Designing a nanobody against a bacterial YdhG-like protein

This site on a bacterial YdhG-like domain-containing protein poses a mixed chemical problem. Hydrophobic side chains lie among arginines and lysines, on strands and loops, so a binder must cover oily surface while accommodating positive charge. All structures and binding outcomes here are computed predictions, not experimental measurements.

Target: MFAPKVRKHAPHQFVLDAIEHLSPATRPMFGCLAVYLQEKIVFILRDRPRAPQDNGLWIATTIEHHASLRRDFPNLRSIGVLGKDVTGWQILPADAPDFEEAALRACAMVEARDPRIGKIPKARRKPKSRR

Starting nanobody: QVQLVESGGGSVQAGGSLRLSCAASGSIFSSRSSAWFRQAPGKGREGVAVIDWPAMANDAVKGRFTISQDNAKNTLYLQMNSLKPEDTAMYYCAAEAPTYPQLDPSHAKAYQYWGQGTQVTVSS

Predicted structure:
Amino acid sequence: MFAPKVRKHAPHQFVLDAIEHLSPATRPMFGCLAVYLQEKIVFILRDRPRAPQDNGLWIATTIEHHASLRRDFPNLRSIGVLGKDVTGWQILPADAPDFEEAALRACAMVEARDPRIGKIPKARRKPKSRR
Amino acid sequence: QVQLVESGGGSVQAGGSLRLSCAASGSIFSSRSSAWFRQAPGKGREGVAVIDWPAMANDAVKGRFTISQDNAKNTLYLQMNSLKPEDTAMYYCAAEAPTYPQLDPSHAKAYQYWGQGTQVTVSS
């Protein structure tokens, strides 16, 4: 193995193990781990002692996909402490009884290139002209 | 080239609220990660909250502080509720270039542009 990958102490390591063959890249943020496949962010992995209701696998998606994703994931929900400008993201809660099965299903969907999961980070908005 | 100017700091009693603002001289917040940091006396500069593709906050302030932005006004905000004495610090506005996805945006090294800071003091 010649390229570094996230090891030891990664939140919900089994998720990274499940997609290792897809060569994910990672970025730490506030003790969580953002997960990318090529140019897309697909997940944030959180396992923190404070606010444990937000622990789990956060799925990068958009509002129009919430209903269909909730049919695939009965415990999927919005993240309650994020501001209004955080849109689309949904969480598979770590405290849900189906968490590991749901997280592995999300990994399989990412591998199948499900268009509902993943977002290309881009400029949020063009700057407005000044006069 | 970009200037960031914080305002809205001051003194409040524990349990109070403040709203910090950071005005930018250019359109920097719409295309880049932006953050609030704080530094208490004798401590290092720590990330408070980041607005990026999701907004995230330090666990110590999660649920009490909310980061937001108004791109039309080139302004970043930090709404601070249920303030505690341990929130006493100099608060800084920061913005980064989007070319460093490997850097943790809660760490000061991720940011290229900084304001001068605004003092927040919370008395018990």

Numbering is sequential along each chain rather than by an antibody scheme. Every edit is to the binder, and each round is compared with the running best, initially the starting nanobody.

Round 1. What does N58I+D59W do in CDR2, where N58 lies against target F30 and D59 forms salt bridges with target R46 and R48 while contacting target R50? Prediction: The pair is predicted to destabilize the complex severely, and no reliable binding pose emerges. Removing an acid from among arginines and adding bulk is a plausible cause, though the edits are not tested separately.

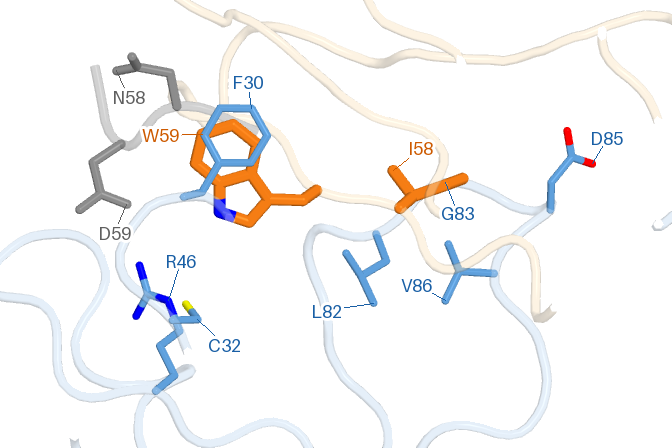
N58I+D59W laid onto the earlier pose near target F30, R46 and L82, with old side chains gray, new ones orange and target residues blue. Dashes in these pictures mark polar contacts in a single prediction; the text goes by what most predictions agree on, which may be fewer bonds.

Round 2. How does P54V+A55Y+P101R+L103F fare? In CDR2, P54 rests on target I44 and W89, and A55 grazes target L82. In CDR3, P101 and L103 make backbone hydrogen bonds to target R27. Prediction: It underperforms in silico, and its placement is uncertain. A new arginine beside target R27 may be repelled, but any of the edits could contribute.

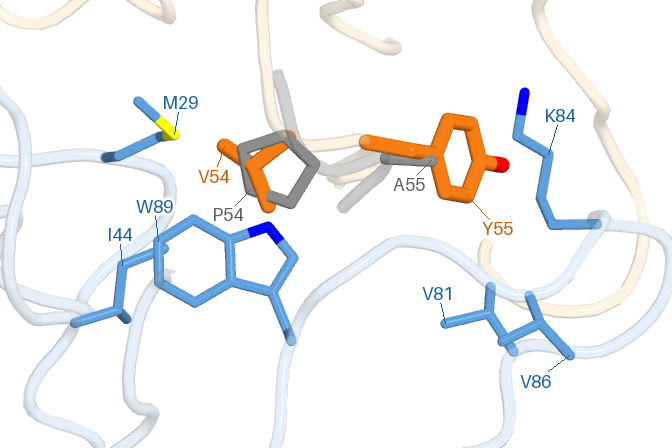
P54V and A55Y near target I44, V81 and W89.

Round 3. What follows from D52Y+S106Y, given that D52 in CDR2 pairs with target R27 and R124, and S106 in CDR3 touches target F30? Prediction: Predicted binding is greatly reduced, with no dependable pose. Tyrosine cannot replace the charge of aspartate, and large rings may crowd both positions.

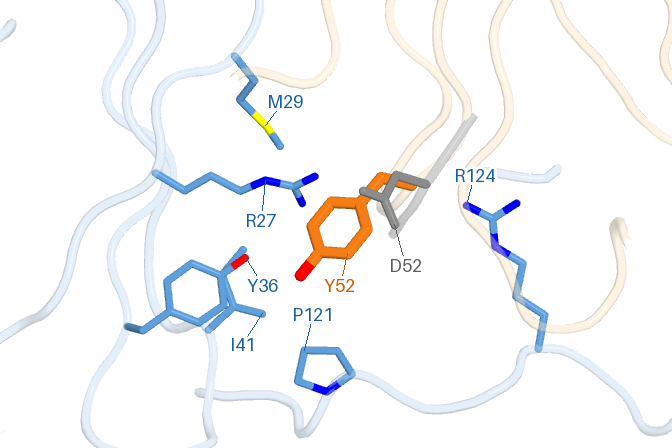
D52Y laid onto the earlier pose near target R27, Y36 and R124.

Round 4. What happens with P54L+P105Q, when P54 contacts target I44 and W89, and P105 in CDR3 contacts target R27 and M29? Prediction: The modelled interface improves, and this becomes the running best. The pose shifts, with L54 against target W58, L82 and W89. Q105 keeps the proline's contacts and adds a backbone-to-backbone hydrogen bond with target P28. The backbones of binder F29 and R32 now bond to target K122, although binder D59 loses its salt bridge to target R46. Leucine probably reaches further into the hydrophobic patch, while replacing proline at 105 supplies a backbone NH.

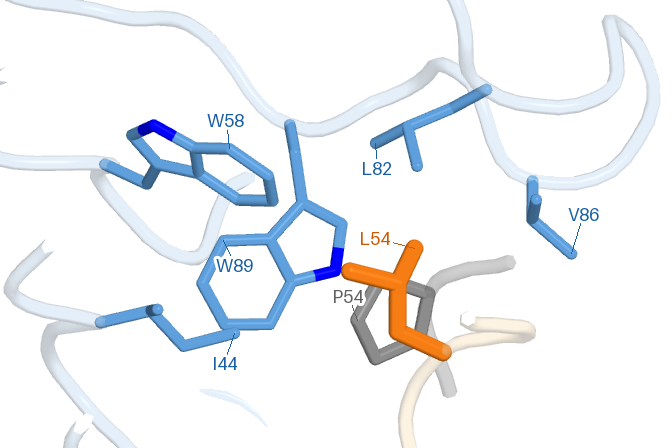
P54L among target I44, W58, L82 and W89.

Round 5. How does S31T+N58S+P101T compare? S31 in CDR1 brushes target K122 and A123, N58 sits against target F30, and P101 now only skims target R27 and R124. Prediction: The combination is expected to enhance affinity and is carried forward. T31 remains peripheral and S58 still meets target F30, while T101 hydrogen-bonds to target R27 through both backbone and side chain. That polar pairing is a likely contributor, though it is not isolated.

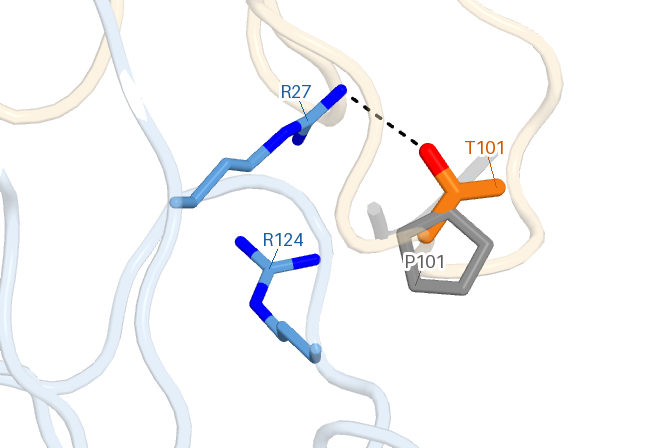
P101T beside target R27 and R124.

Round 6. What does L103F+D104H do in CDR3, where the L103 backbone bonds to target R27 and D104 lies against target P28? Prediction: The modelled interface deteriorates sharply, leaving no trustworthy pose. The rings may disturb a loop that runs close to the target's strand, and histidine also removes a negative charge near a basic surface.

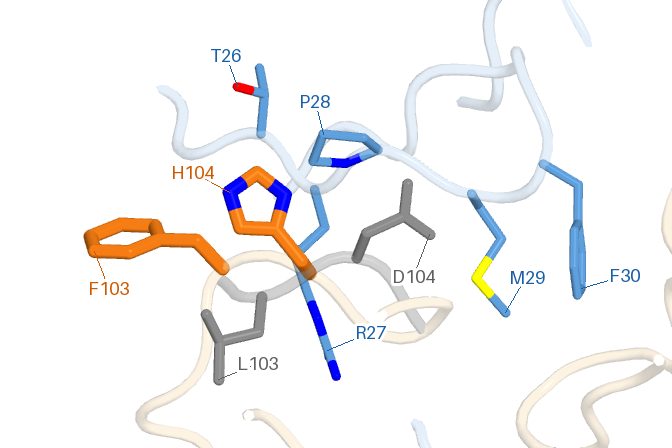
L103F+D104H near target R27, P28 and M29.

Round 7. What comes of R32L+W53R+A57V+T101W? R32 in CDR1 bonds through its backbone to target K122. W53 in CDR2 contacts target M29, A34, I41, I44, W89 and P121 and hydrogen-bonds to target Y36. A57 grazes target F30, and T101 bonds to target R27. Prediction: The variant underperforms in silico by a wide margin. In a shifted pose, R53 leaves the hydrophobic cluster for target K119, K122 and the I120 backbone, and L32 loses its hydrogen bond. V57 reaches target L82, while W101 meets target A123 and R124 but keeps only the backbone bond to R27. Trading a well-packed aromatic for a cation among lysines is probably costly.

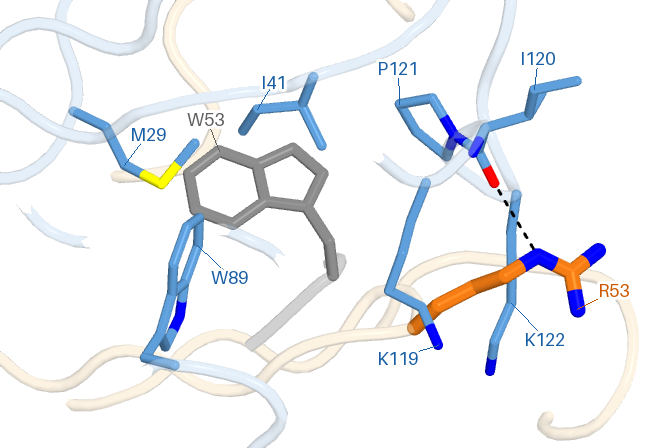
W53R near target I41, W89, K119, I120 and K122.

Round 8. How does S30N+L54R+M56F+L103I perform? S30 in CDR1 lightly touches target K122, L54 nestles against target I44, W58, L82 and W89, M56 in CDR2 covers target M29, F30 and C32, and L103 bonds to target R27. Prediction: Expected affinity is much reduced, and the model cannot place the binder with confidence. Arginine in the hydrophobic patch around binder position 54 is a likely culprit, so the result says little about the other edits individually.

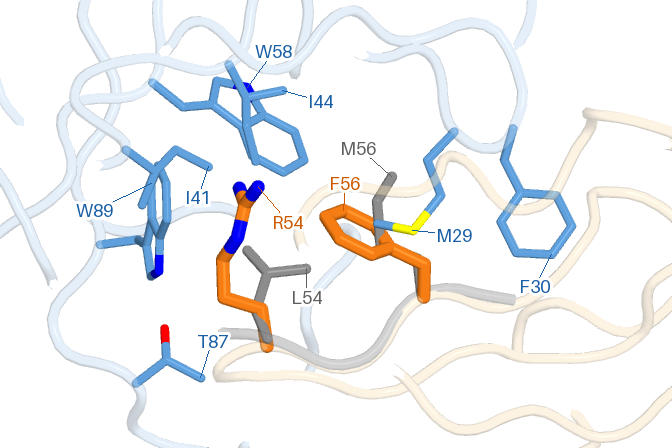
L54R and M56F laid onto the earlier pose near target M29, F30, W58 and W89.

Round 9. What is the effect of S58D+D104M+S106T, when S58 and S106 both touch target F30, S106 also bonds to its backbone, and D104 meets target P28? Prediction: These edits are predicted to destabilize the complex strongly, and no convincing pose remains. An acid against an aromatic face, or an added methyl in a close fit, could be responsible, as could losing the charge of D104.

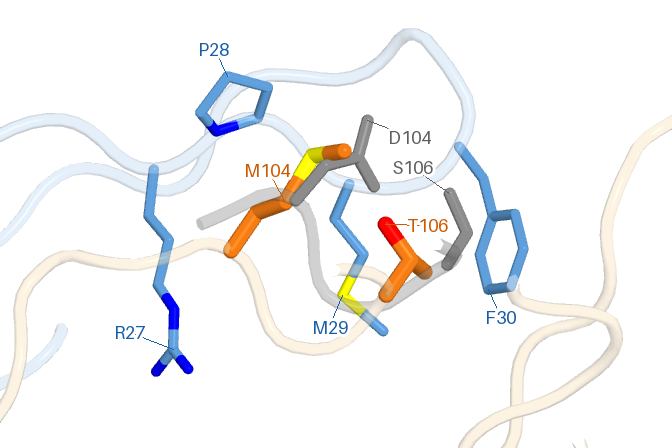
D104M and S106T near target P28, M29 and F30.

Round 10. Where does W53F+A55P+M56F+Y100F lead? W53 occupies the cluster around target I41 and W89 and bonds to target Y36, A55 grazes target L82, and M56 covers target M29, F30 and C32. Y100 in CDR3 is barely in contact with target Y36, R125 and P127. Prediction: The variant outperforms the running best in silico and replaces it. F53 contacts target I41, W89, K119, I120 and P121, F56 adds target I44 to the methionine's contacts, and P55 has no steady partner. F100 settles against target R27, Y36 and R124. Binder D52 regains a salt bridge to target R27 and binder Q102 bonds to the target T26 backbone, while binder L103 and S106 lose hydrogen bonds. Better aromatic packing may explain the gain. M56F, also present in round 8, is evidently tolerated in this setting.

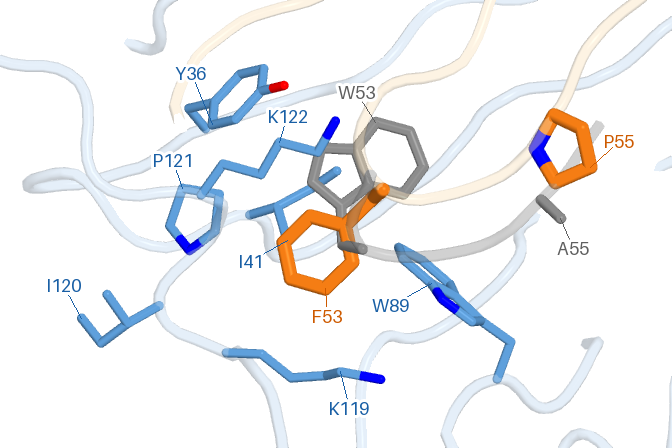
W53F and A55P near target I41, W89, I120 and P121.

Round 11. What does S33N+F100G change, given that S33 in CDR1 hydrogen-bonds to target R27 and R124, and F100 lies against those arginines and target Y36? Prediction: The modelled interface deteriorates markedly. N33 only brushes target R27 and K122, G100 makes no lasting contact, and binder D52 loses its salt bridges to target R27 and R124. New bonds from binder D59 and T101 do not compensate. The serine and the ring may help hold the arginines in position.

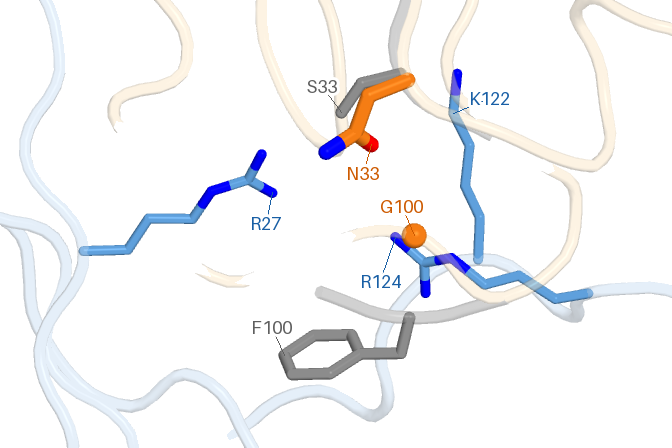
S33N+F100G near target R27, K122 and R124, with the old binder laid onto the new pose.

Round 12. How does S58R+F100I+T101V+L103V fare? S58 touches target F30, F100 contacts target R27, Y36 and R124, the T101 backbone bonds to target R27, and L103 skims target P28. Prediction: Predicted binding is heavily reduced. R58 still meets target F30, V101 moves to target Y36, and V103 bonds through its backbone to target R27, but I100 barely reaches that arginine. Binder D52 and E96 both lose their salt bridges to target R124. As in round 11, this suggests that a flat aromatic ring at 100 supports the arginine network.

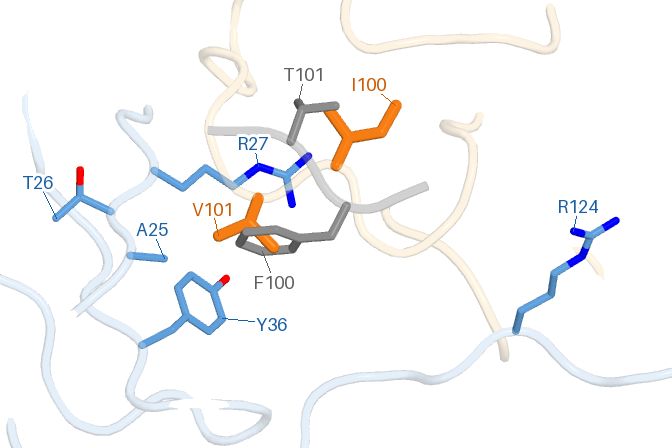
F100I and T101V near target R27, Y36 and R124.

Round 13. What happens with L54N+S58Y+E96Q+D104I? L54 contacts target W58, L82 and W89, S58 meets target F30, E96 in CDR3 pairs with target R27 and R124, and D104 touches target P28. Prediction: The set is expected to reduce affinity substantially, and no credible pose is found. It puts a polar amide in a hydrophobic patch and removes acids facing a basic target, either of which could matter.

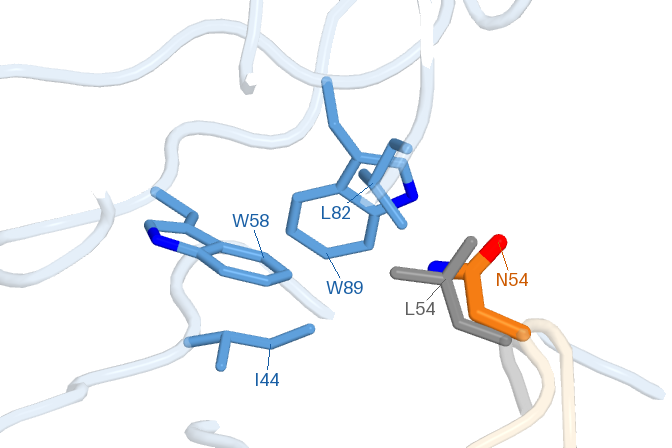
L54N laid onto the earlier pose near target W58, L82 and W89.

Round 14. What results from V50E+F56V+T101I, where V50 in CDR2 rests on target F30, F56 spans target M29, F30, C32 and I44, and the T101 backbone bonds to target R27? Prediction: The design falls far below the running best in silico, with its pose unresolved. Glutamate may be poorly solvated against target F30, and valine is probably too short to cover what F56 does.

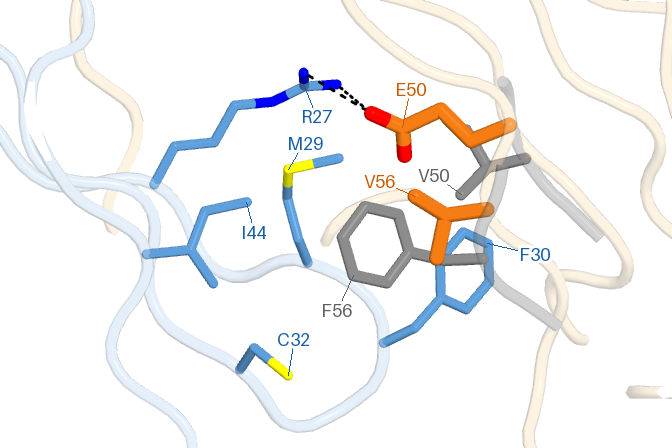
V50E and F56V near target M29, F30, C32 and I44.

Round 15. How does S30D+V50F compare, when S30 grazes target K122 and V50 contacts target F30? Prediction: Predicted binding is reduced. D30 forms no salt bridge with the lysine, while F50 touches both target M29 and F30. Binder D52, F100 and Q105 lose interactions with target R27, although binder T101, L103 and S106 gain hydrogen bonds. The larger ring may disturb the fit around that arginine, but these mixed changes do not clearly explain the result.

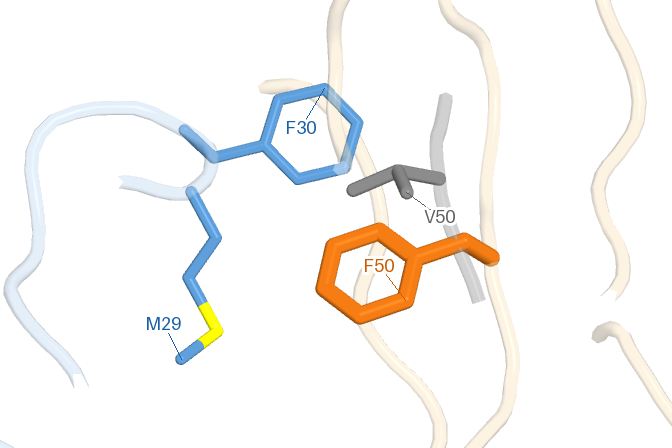
V50F beside target M29 and F30.

Round 16. What does D52K+F53L+S58D+F100I do? D52 pairs with target R27 and R124 and bonds through its backbone to target K122. F53 contacts target I41, W89 and K119 through P121, S58 touches target F30, and F100 meets target R27, Y36 and R124. Prediction: It is predicted to destabilize the complex greatly, and no reliable pose appears. Reversing the charge between the arginines is probably repulsive, and the loss of aromatic packing may add to the cost.

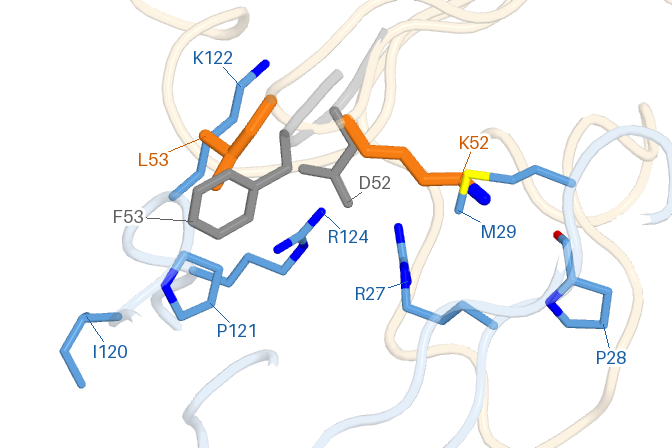
D52K and F53L laid onto the earlier pose near target R27, P121, K122 and R124.

The best design overall comes from round 10 and combines S31T+W53F+P54L+A55P+M56F+N58S+Y100F+P101T+P105Q. It far outperforms the starting nanobody in silico, and its interface is modelled with confidence.

Final nanobody: QVQLVESGGGSVQAGGSLRLSCAASGSIFSTRSSAWFRQAPGKGREGVAVIDFLPFASDAVKGRFTISQDNAKNTLYLQMNSLKPEDTAMYYCAAEAPTFTQLDQSHAKAYQYWGQGTQVTVSS

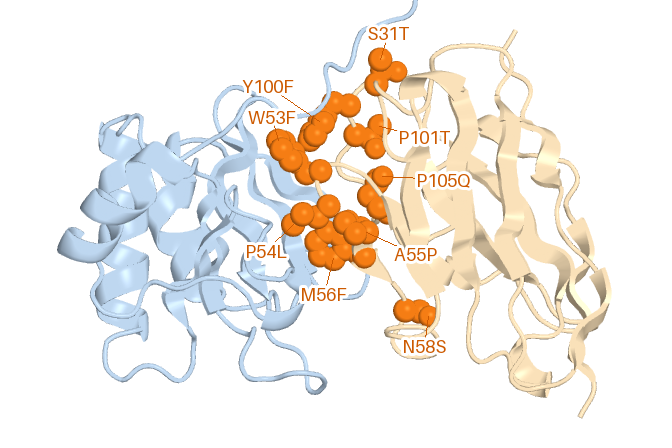
The final complex, with the target pale blue, the binder pale orange and side chains that differ from the start shown as orange spheres.

What does this target want from a binder? Since edits come in groups, each preference is an inference. The predictions favor surrounding target R27 and R124 with acids at binder positions 52 and 96, a small hydroxyl at 33 and an aromatic ring at 100. Binder D59 offers another acid to target R48. They also favor a hydrophobic CDR2, with F53 against target I41 and P121, L54 against target W58, L82 and W89, and F56 across target M29, F30, C32 and I44.

Around target F30, the favored binder residues are compact: V50, S58 and S106. Along the target strand from T26 to M29, binder T101, Q102 and Q105 supply hydrogen bonds, with D104 against target P28. The predictions disfavor designs that remove the interface acids, put charged or polar groups into the hydrophobic patch, drop the ring at binder position 100, or add bulk beside target F30.